# Tuning a minibinder against ribosomal protein uS7

The surface this binder covers on small ribosomal subunit protein uS7 is built around the target's C-terminal helix. A methionine and small alanines lie among charged side chains there, aromatic residues gather toward the end of the chain, and a pair of strands runs alongside.

Target sequence: MPRRRVIGQRKILPDPKFGSELLAKFVNILMVDGKKSTAESIVYSALETLAQRSGKSELEAFEVALENVRPTVEVKSRRVGGSTYQVPVEVRPVRRNALAMRWIVEAARKRGDKSMALRLANELSDAADNKGTAVKKREDVHRMAEANKAFAHYRW

Starting binder, 72 residues: DDEKAFKLQLKFVKLSEKIVYKYIRSGEEELNAKEEEIEKVIKAFKKAYGKDISKEDAKNYLKALFERYKNQ

In silico complex, binder last:
């Protein structure tokens, strides 16, 4: 048998600067075309700016921003018989991190700032203040889930 | 795509909330939506989900949303 790891098992190496698995995941979400060192440089530059603005360490500042973007609920379409229903579901912790990071990166990319590092720093700063496009996305996702609780008794 | 669908579904929810909050702010005991409001909901639902919804189902959705929101 080959000496390969079991299918589906995945291990992510911590980031080289802070030793954080969480940051390593964030770098991977930001990364384009396999350019990991470019993504790392952008993340580290943004975190330095975020830390300076907040007076916290890089990891603490990142965690504050990330926490404000993490969703707890979302809506999933479920098929029962011939009908489709919109069902609010609790978001698992690993997915909460993934969604929050994705929303921050997507929001940063749409900003008008001159560099990606500055776009990311500004989005993270806004998120830390419970503002910005990523936080708004979380709020909209939660609004969808709440509205669909009122709909729980209907078959569409 | 999924982002387009989410935005249309969010618009449907926001329209429904706007209607519901009108009745909550006026102090109504129950929601009795106007025909115009029901038709707006039906149109928005079609755009959001690609399906028709009956007038009765649209009315019942708005009533359910009203009851949930007025008790918050």
């Amino acid at each position: 048998m080959p000496r390969r790891r079991v299918i589906g098992q995945r291990k992510i190496l911590p980031d080289p600067k802070f030793g954080s698995e969480l940051l390593a995941k964030f770098v991977n979400i930001l990364m384009v075309d396999g350019k990991k060192s470019t993504a790392e440089s952008i993340v580290y530059s943004a975190l330095e700016t975020l830390a300076q603005r907040s007076g916290k360490s890089e990891l603490e500042a990142f965690e504050v921003a990330l926490e404000n973007v993490r969703p707890t609920v979302e809506v999933k379409s479920r098929r029962v018989g011939g009908s489709t229903y919109q069902v609010p579901v609790e978001v698992r912790p690993v997915r909460r991190n993934a969604l929050a990071m994705r929303w921050i990166v997507e929001a940063a990319r749409k900003r008008g700032d001159k560099s990606m590092a500055l776009r990311l720093a500004n989005e993270l700063s806004d998120a830390a203040d419970n503002k910005g496009t990523a936080v708004k996305k979380r709020e909209d996702v939660h609004r969808m889930a709440e509205a669909n609780k009122a709909f729980a008794h209907y078959r569409w | 795509d999924d982002e387009k669908a989410f935005k249309l579904q969010l618009k449907f929810v926001k329209l429904s909330e706007k209607i519901v909050y009108k009745y909550i702010r006026s102090g109504e005991e129950e929601l009795n939506a106007k025909e115009e409001e029901i038709e707006k909901v039906i149109k928005a639902f079609k755009k959001a989900y690609g399906k028709d919804i009956s007038k009765e189902d649209a009315k019942n959705y708005l009533k359910a949303l009203f009851e949930r929101y007025k008790n918050q």

The binder's first helix lays F6, L10 and V13 around target M144, while its third helix brings Y61 to target F151 and R68 to target E146. Every structure and binding outcome here is computed, with nothing measured. Each trial alters the best design so far, which I call the baseline.

## Trial 1: F6Y

In the modelled complex, the F6Y variant binds more favorably than the baseline. In helix 1, F6 lies against target D140, V141 and M144. The tyrosine keeps M144 but leans toward V75 on the target's strands, and binder Q9 gains hydrogen bonds to target Q86 and the backbone of T84. My inference is that the hydroxyl favors a ring position that brings helix 1 onto the strands. F6Y is carried forward.

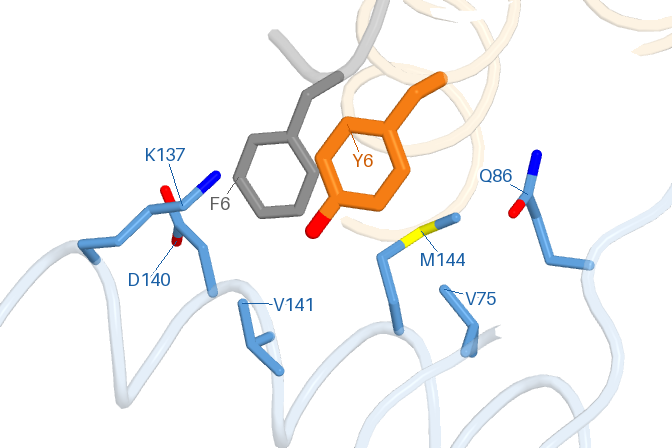
F6Y, with the old side chain in gray, the new one in orange, and target residues including V75, D140 and M144 in blue. Here and below, any dashes link polar atoms that lie close in one sampled model; a bond that most other predictions lack is treated as absent in the text.

## Trial 2: D57K

It seems from the prediction that D57K is inconsequential for binding. The aspartate in helix 3 only grazes target Y154, and the lysine only grazes target R155 and W156. So marginal a contact probably leaves the charge little to act on. The baseline stands.

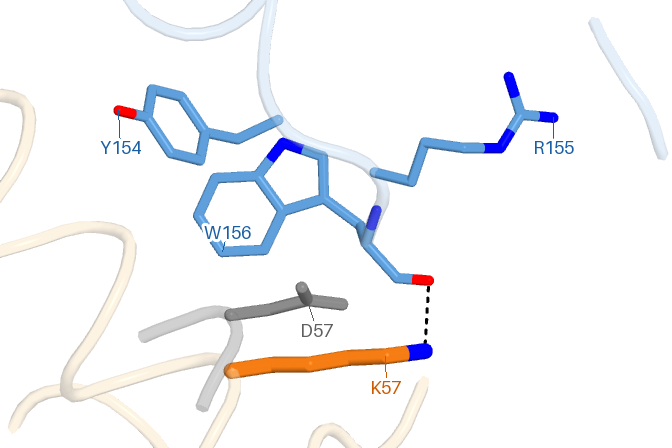
D57K beside target Y154, R155 and W156.

## Trial 3: Y49M

The Y49M variant looks, as modelled, like neither a better nor a worse binder than the baseline. Either residue in helix 2 rests against target Y85 and hydrogen-bonds through its backbone to target S83. That bond needs no particular side chain, and methionine apparently supplies enough nonpolar surface to stand in for the ring. Y49 stays.

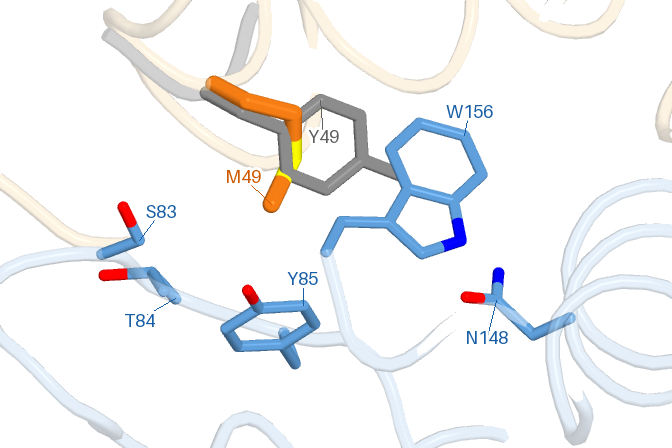
Y49M with target S83, T84, Y85, N148 and W156.

## Trial 4: K59R+Y61F

What K59R+Y61F does, basically, is boost predicted binding. Both sites are in helix 3, where position 59 has no lasting contact with the target before or after. The ring at 61 keeps target F151 and W156, and binder Y69 picks up target E146. Shedding a hydroxyl may suit these aromatic neighbors, though the replacements arrive together and neither can claim the gain. Both enter the baseline.

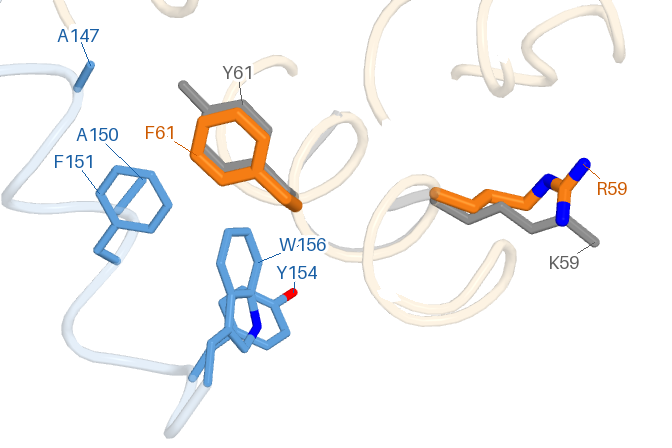
K59R+Y61F, with target A147, A150, F151, Y154 and W156.

## Trial 5: L10R

For the L10R variant, computed binding is weaker than that of the baseline. L10 in helix 1 sits against target D140 and M144. Arginine keeps M144 and forms a salt bridge with D140, but it also approaches the positive target R143, and binder K14 loses its own bridge to D140. The new ion pair seems merely to displace an existing one while adding repulsion. L10 stays.

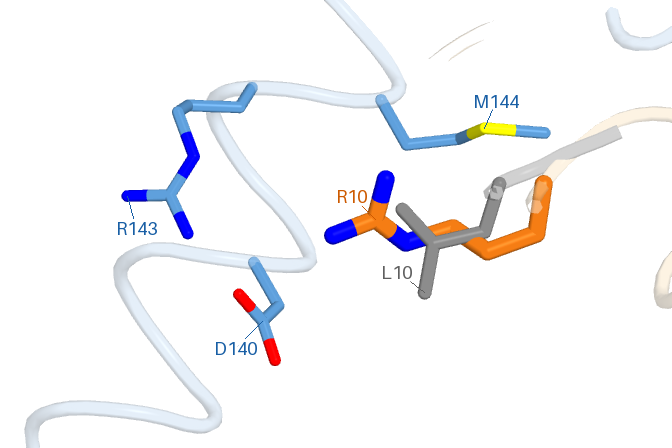
L10R among target D140, R143 and M144.

## Trial 6: Y6F+F12Y

In simulations of the complex, Y6F+F12Y binds far less favorably than the baseline. Phenylalanine at 6 leaves target V75 and settles along the target helix at K137, D140, V141 and M144, and binder Q9 loses its hydrogen bonds to the strand. Also in helix 1, F12 rests on target F151, which Y12 hardly reaches. The first change essentially undoes trial 1 and the second may add to the cost. Neither is kept.

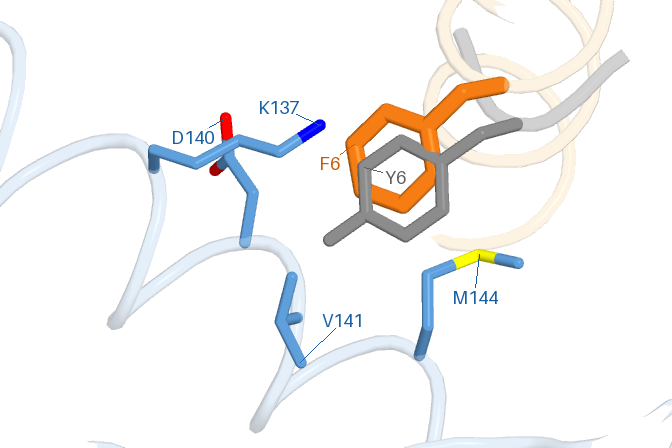
Y6F, with the old binder laid onto the new pose, near target K137, D140, V141 and M144.

## Trial 7: K4R

Placed in the baseline, K4R seems to make no real difference to predicted binding. Neither side chain at this early helix 1 position holds on to the target, and the charge is conserved. Binder Y69 slips away from target E146 at no evident cost. K4 stays.

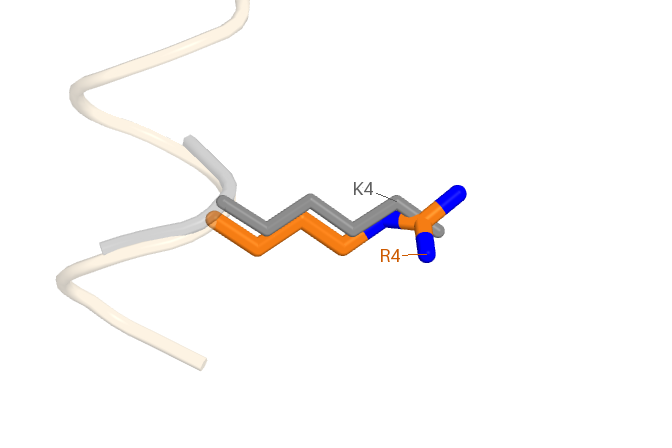
K4R, with no target residue close enough to draw.

## Trial 8: Y49N+R68F

The Y49N+R68F variant looks like a far worse binder than the baseline in the prediction. In the baseline, Y49 in helix 2 lies against target Y85 and F151, while R68 in helix 3 pairs with target E146 and runs along K149 and A150. The variant cannot be placed reliably on the target, so its contacts are unknown. Losing nonpolar bulk at 49, the charge at 68, or both could be responsible. The baseline is unchanged.

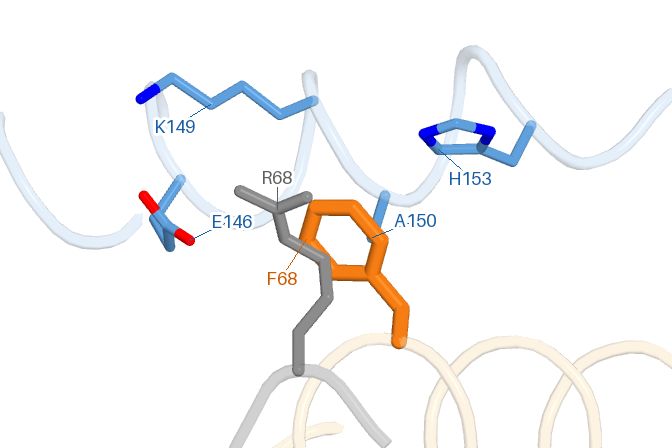
R68F with target E146, K149, A150 and H153.

## Trial 9: E28K+F61Y

What E28K+F61Y does is reduce predicted binding. Position 28 is in a binder loop and engages the target with neither residue. Tyrosine at 61 still meets target F151 and W156, but binder L65 loses target A147. Together with trial 4, this suggests a preference for phenylalanine at 61, although neither trial changes that position alone. Both replacements are dropped.

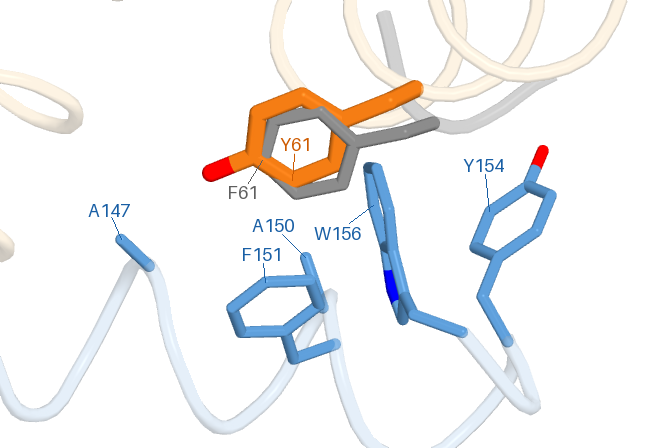
F61Y near target A147, A150, F151, Y154 and W156.

## Trial 10: V13A+K51R

With V13A+K51R, modelled binding is stronger than that of the baseline. V13 in helix 1 touches target R143, M144 and A147, whereas alanine reaches only R143. Binder F61 now gains target A147 and A150, and binder Y6 trades target V75 for Q86. At loop position 51, lysine and arginine both hydrogen-bond to target Y85. The smaller residue at 13 may let F61 settle against the target helix, but this trial alone cannot assign the credit. Both are carried forward.

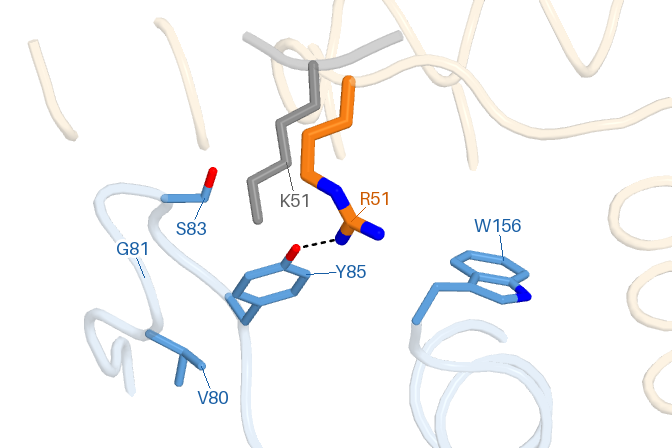
K51R beside target V80, G81, S83, Y85 and W156.

## Trial 11: Q9L+E17D

In the computed complex, Q9L+E17D binds far less favorably than the baseline. Leucine at 9 touches target Q86, P88 and M144, but cannot reproduce the glutamine's hydrogen bonds to Q86 and the T84 backbone. Further along helix 1, the shorter D17 retains the salt bridge to target R143. Binder K14 loses its bridge to target D140, and binder Y49 its bond to target S83. I suspect the lost polar link to the strand, though E17D may contribute. Neither is kept.

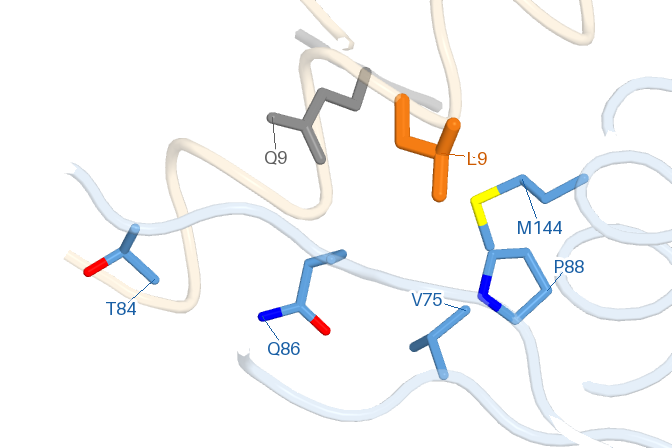
Q9L among target V75, T84, Q86, P88 and M144.

## Trial 12: Y6R+F61L

It seems that Y6R+F61L is highly unfavorable to predicted binding. Y6 spans target Q86 and M144, while arginine keeps only Q86. Leucine at 61 holds target F151 but exchanges A147 and A150 for Y154 and W156, and binder F45 and Y49 both come off F151. Flat rings probably fill these spaces better, though the cost cannot be divided between the sites. The baseline keeps both rings.

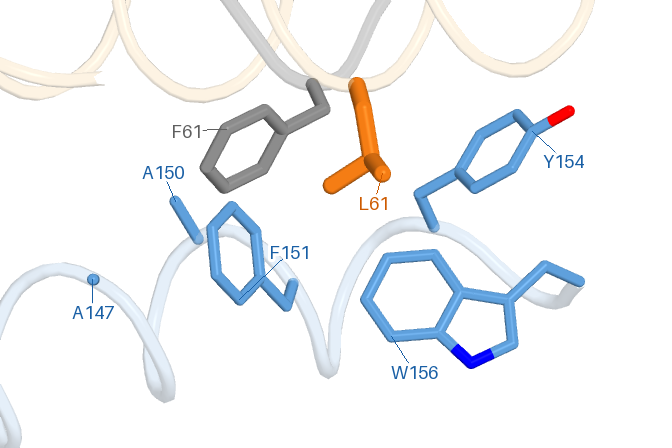
F61L with target A147, A150, F151, Y154 and W156.

## Trial 13: R51K

The R51K variant looks about as good a binder as the baseline in the model. The hydrogen bond to target Y85 survives, as one might expect of another long donor. This reversion leaves V13A as the only change from trial 10, so that gain appears to belong to the alanine. R51 remains in the baseline.

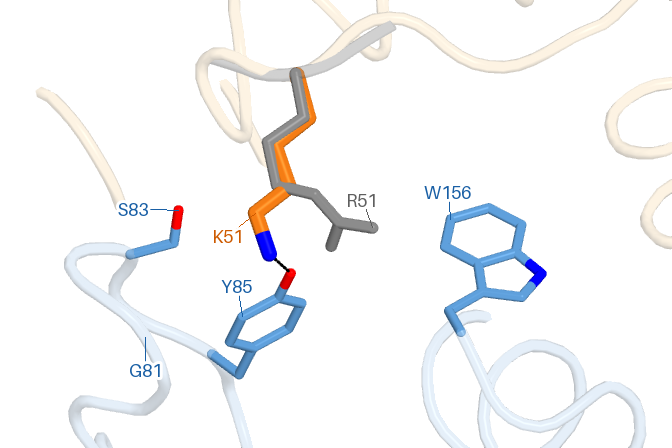
R51K beside target G81, S83, Y85 and W156.

## Trial 14: R51Q+D57L

Basically, R51Q+D57L leaves predicted binding as it was. Glutamine keeps the hydrogen bond to target Y85 and adds one to S83, suggesting that position 51 needs no charge. Leucine at 57 reaches target Y154 and W156, where the aspartate has no stable contact. The contacts do not explain why these additions bring no benefit. The baseline stands.

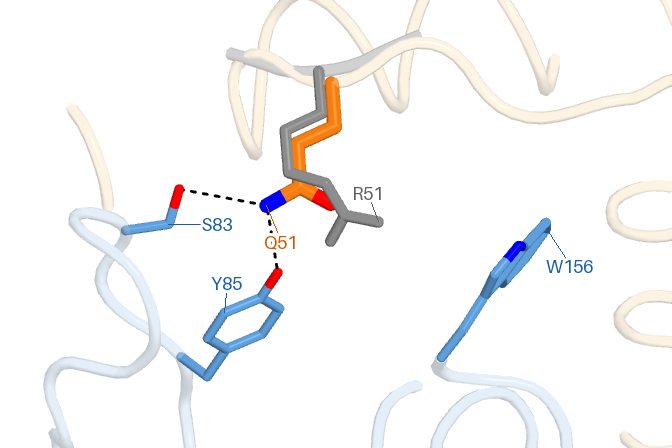
R51Q near target S83, Y85 and W156.

## Trial 15: L10Y+I53A

For L10Y+I53A, binding is expected to be far weaker than that of the baseline. Tyrosine at 10 hydrogen-bonds to target D140 and R143 but gives up the leucine's contact with M144. As in trial 5, binder K14 loses its bridge to D140. In the loop, A53 touches target W156, which I53 does not steadily do, and binder Y49 loses its bond to target S83. A large polar residue at 10 may again disturb its charged neighbors, but I53A could share the blame. Neither is kept.

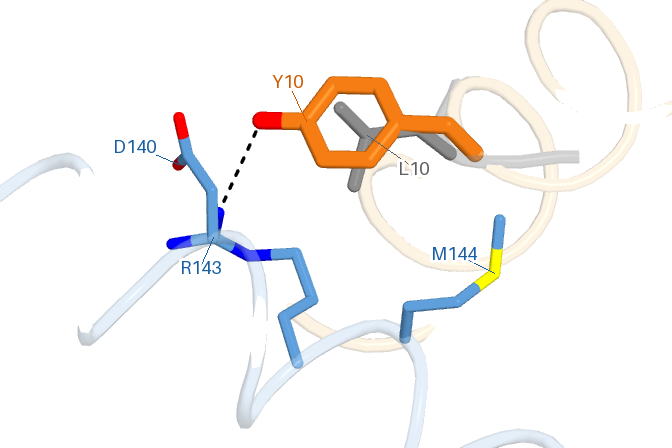
L10Y among target D140, R143 and M144.

## Trial 16: E17W+Q72T

In simulations with the target, E17W+Q72T binds far less favorably than the baseline. Tryptophan at 17 lies against target R143 and E146 and bonds to the R143 backbone, but the glutamate's salt bridge is gone. At the binder's C-terminus, threonine loses the glutamine's hydrogen bond to target E146. Each replacement takes a partner from a charged target side chain, which plausibly outweighs the added surface. Both are discarded.

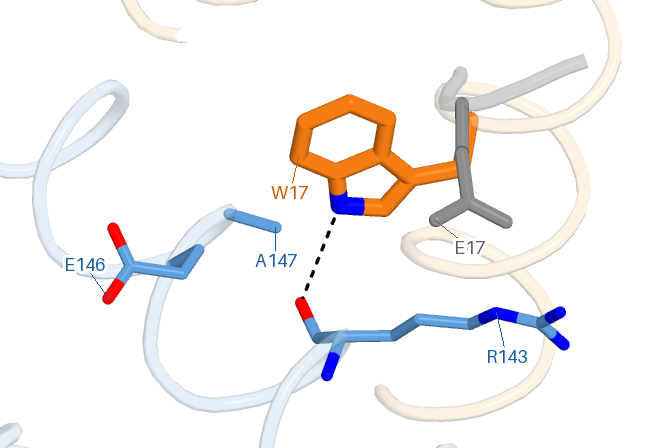
E17W beside target R143, E146 and A147.

## The final design and what the target wants

The best design is the baseline from trial 10, carrying F6Y+V13A+K51R+K59R+Y61F. It is predicted to bind far better than the starting design, and its interface is modelled with confidence.

Final sequence: DDEKAYKLQLKFAKLSEKIVYKYIRSGEEELNAKEEEIEKVIKAFKKAYGRDISKEDARNFLKALFERYKNQ

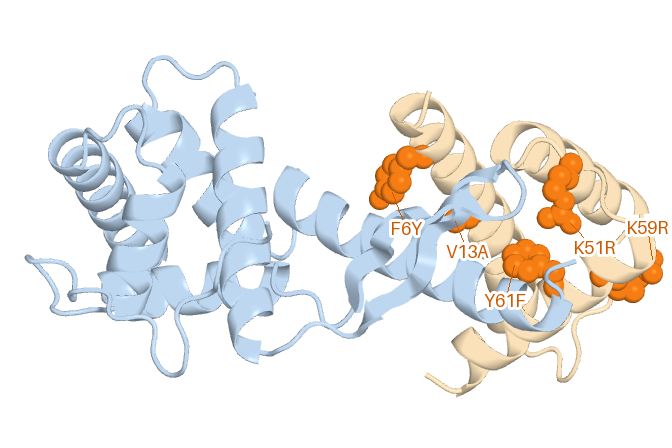
The final complex, with the target in pale blue, the binder in pale orange, and side chains that differ from the start as orange spheres.

The predictions favor a first helix that links the target's helix to its strands. That means tyrosine at binder position 6 against target Q86 and M144, glutamine at 9 bonding to the strand, leucine at 10 over M144, and a small alanine at 13. Around target F151 they favor nonpolar side chains, probably phenylalanine at binder position 61, with tyrosine at 49, where methionine also serves in an earlier baseline.

Along the charged edge, the favored design pairs binder K14 with target D140, binder E17 with target R143, and binder R68 and Q72 with target E146, although none of these binder residues is replaced alone. Binder positions 4, 51 and 57 tolerate the replacements tried. The predictions argue against a large polar residue at 10, against removing the rings at 6 and 61, and against trading the polar side chains at 9, 17 or 68 for hydrophobic bulk, with the caution that most of these warnings rest on paired replacements.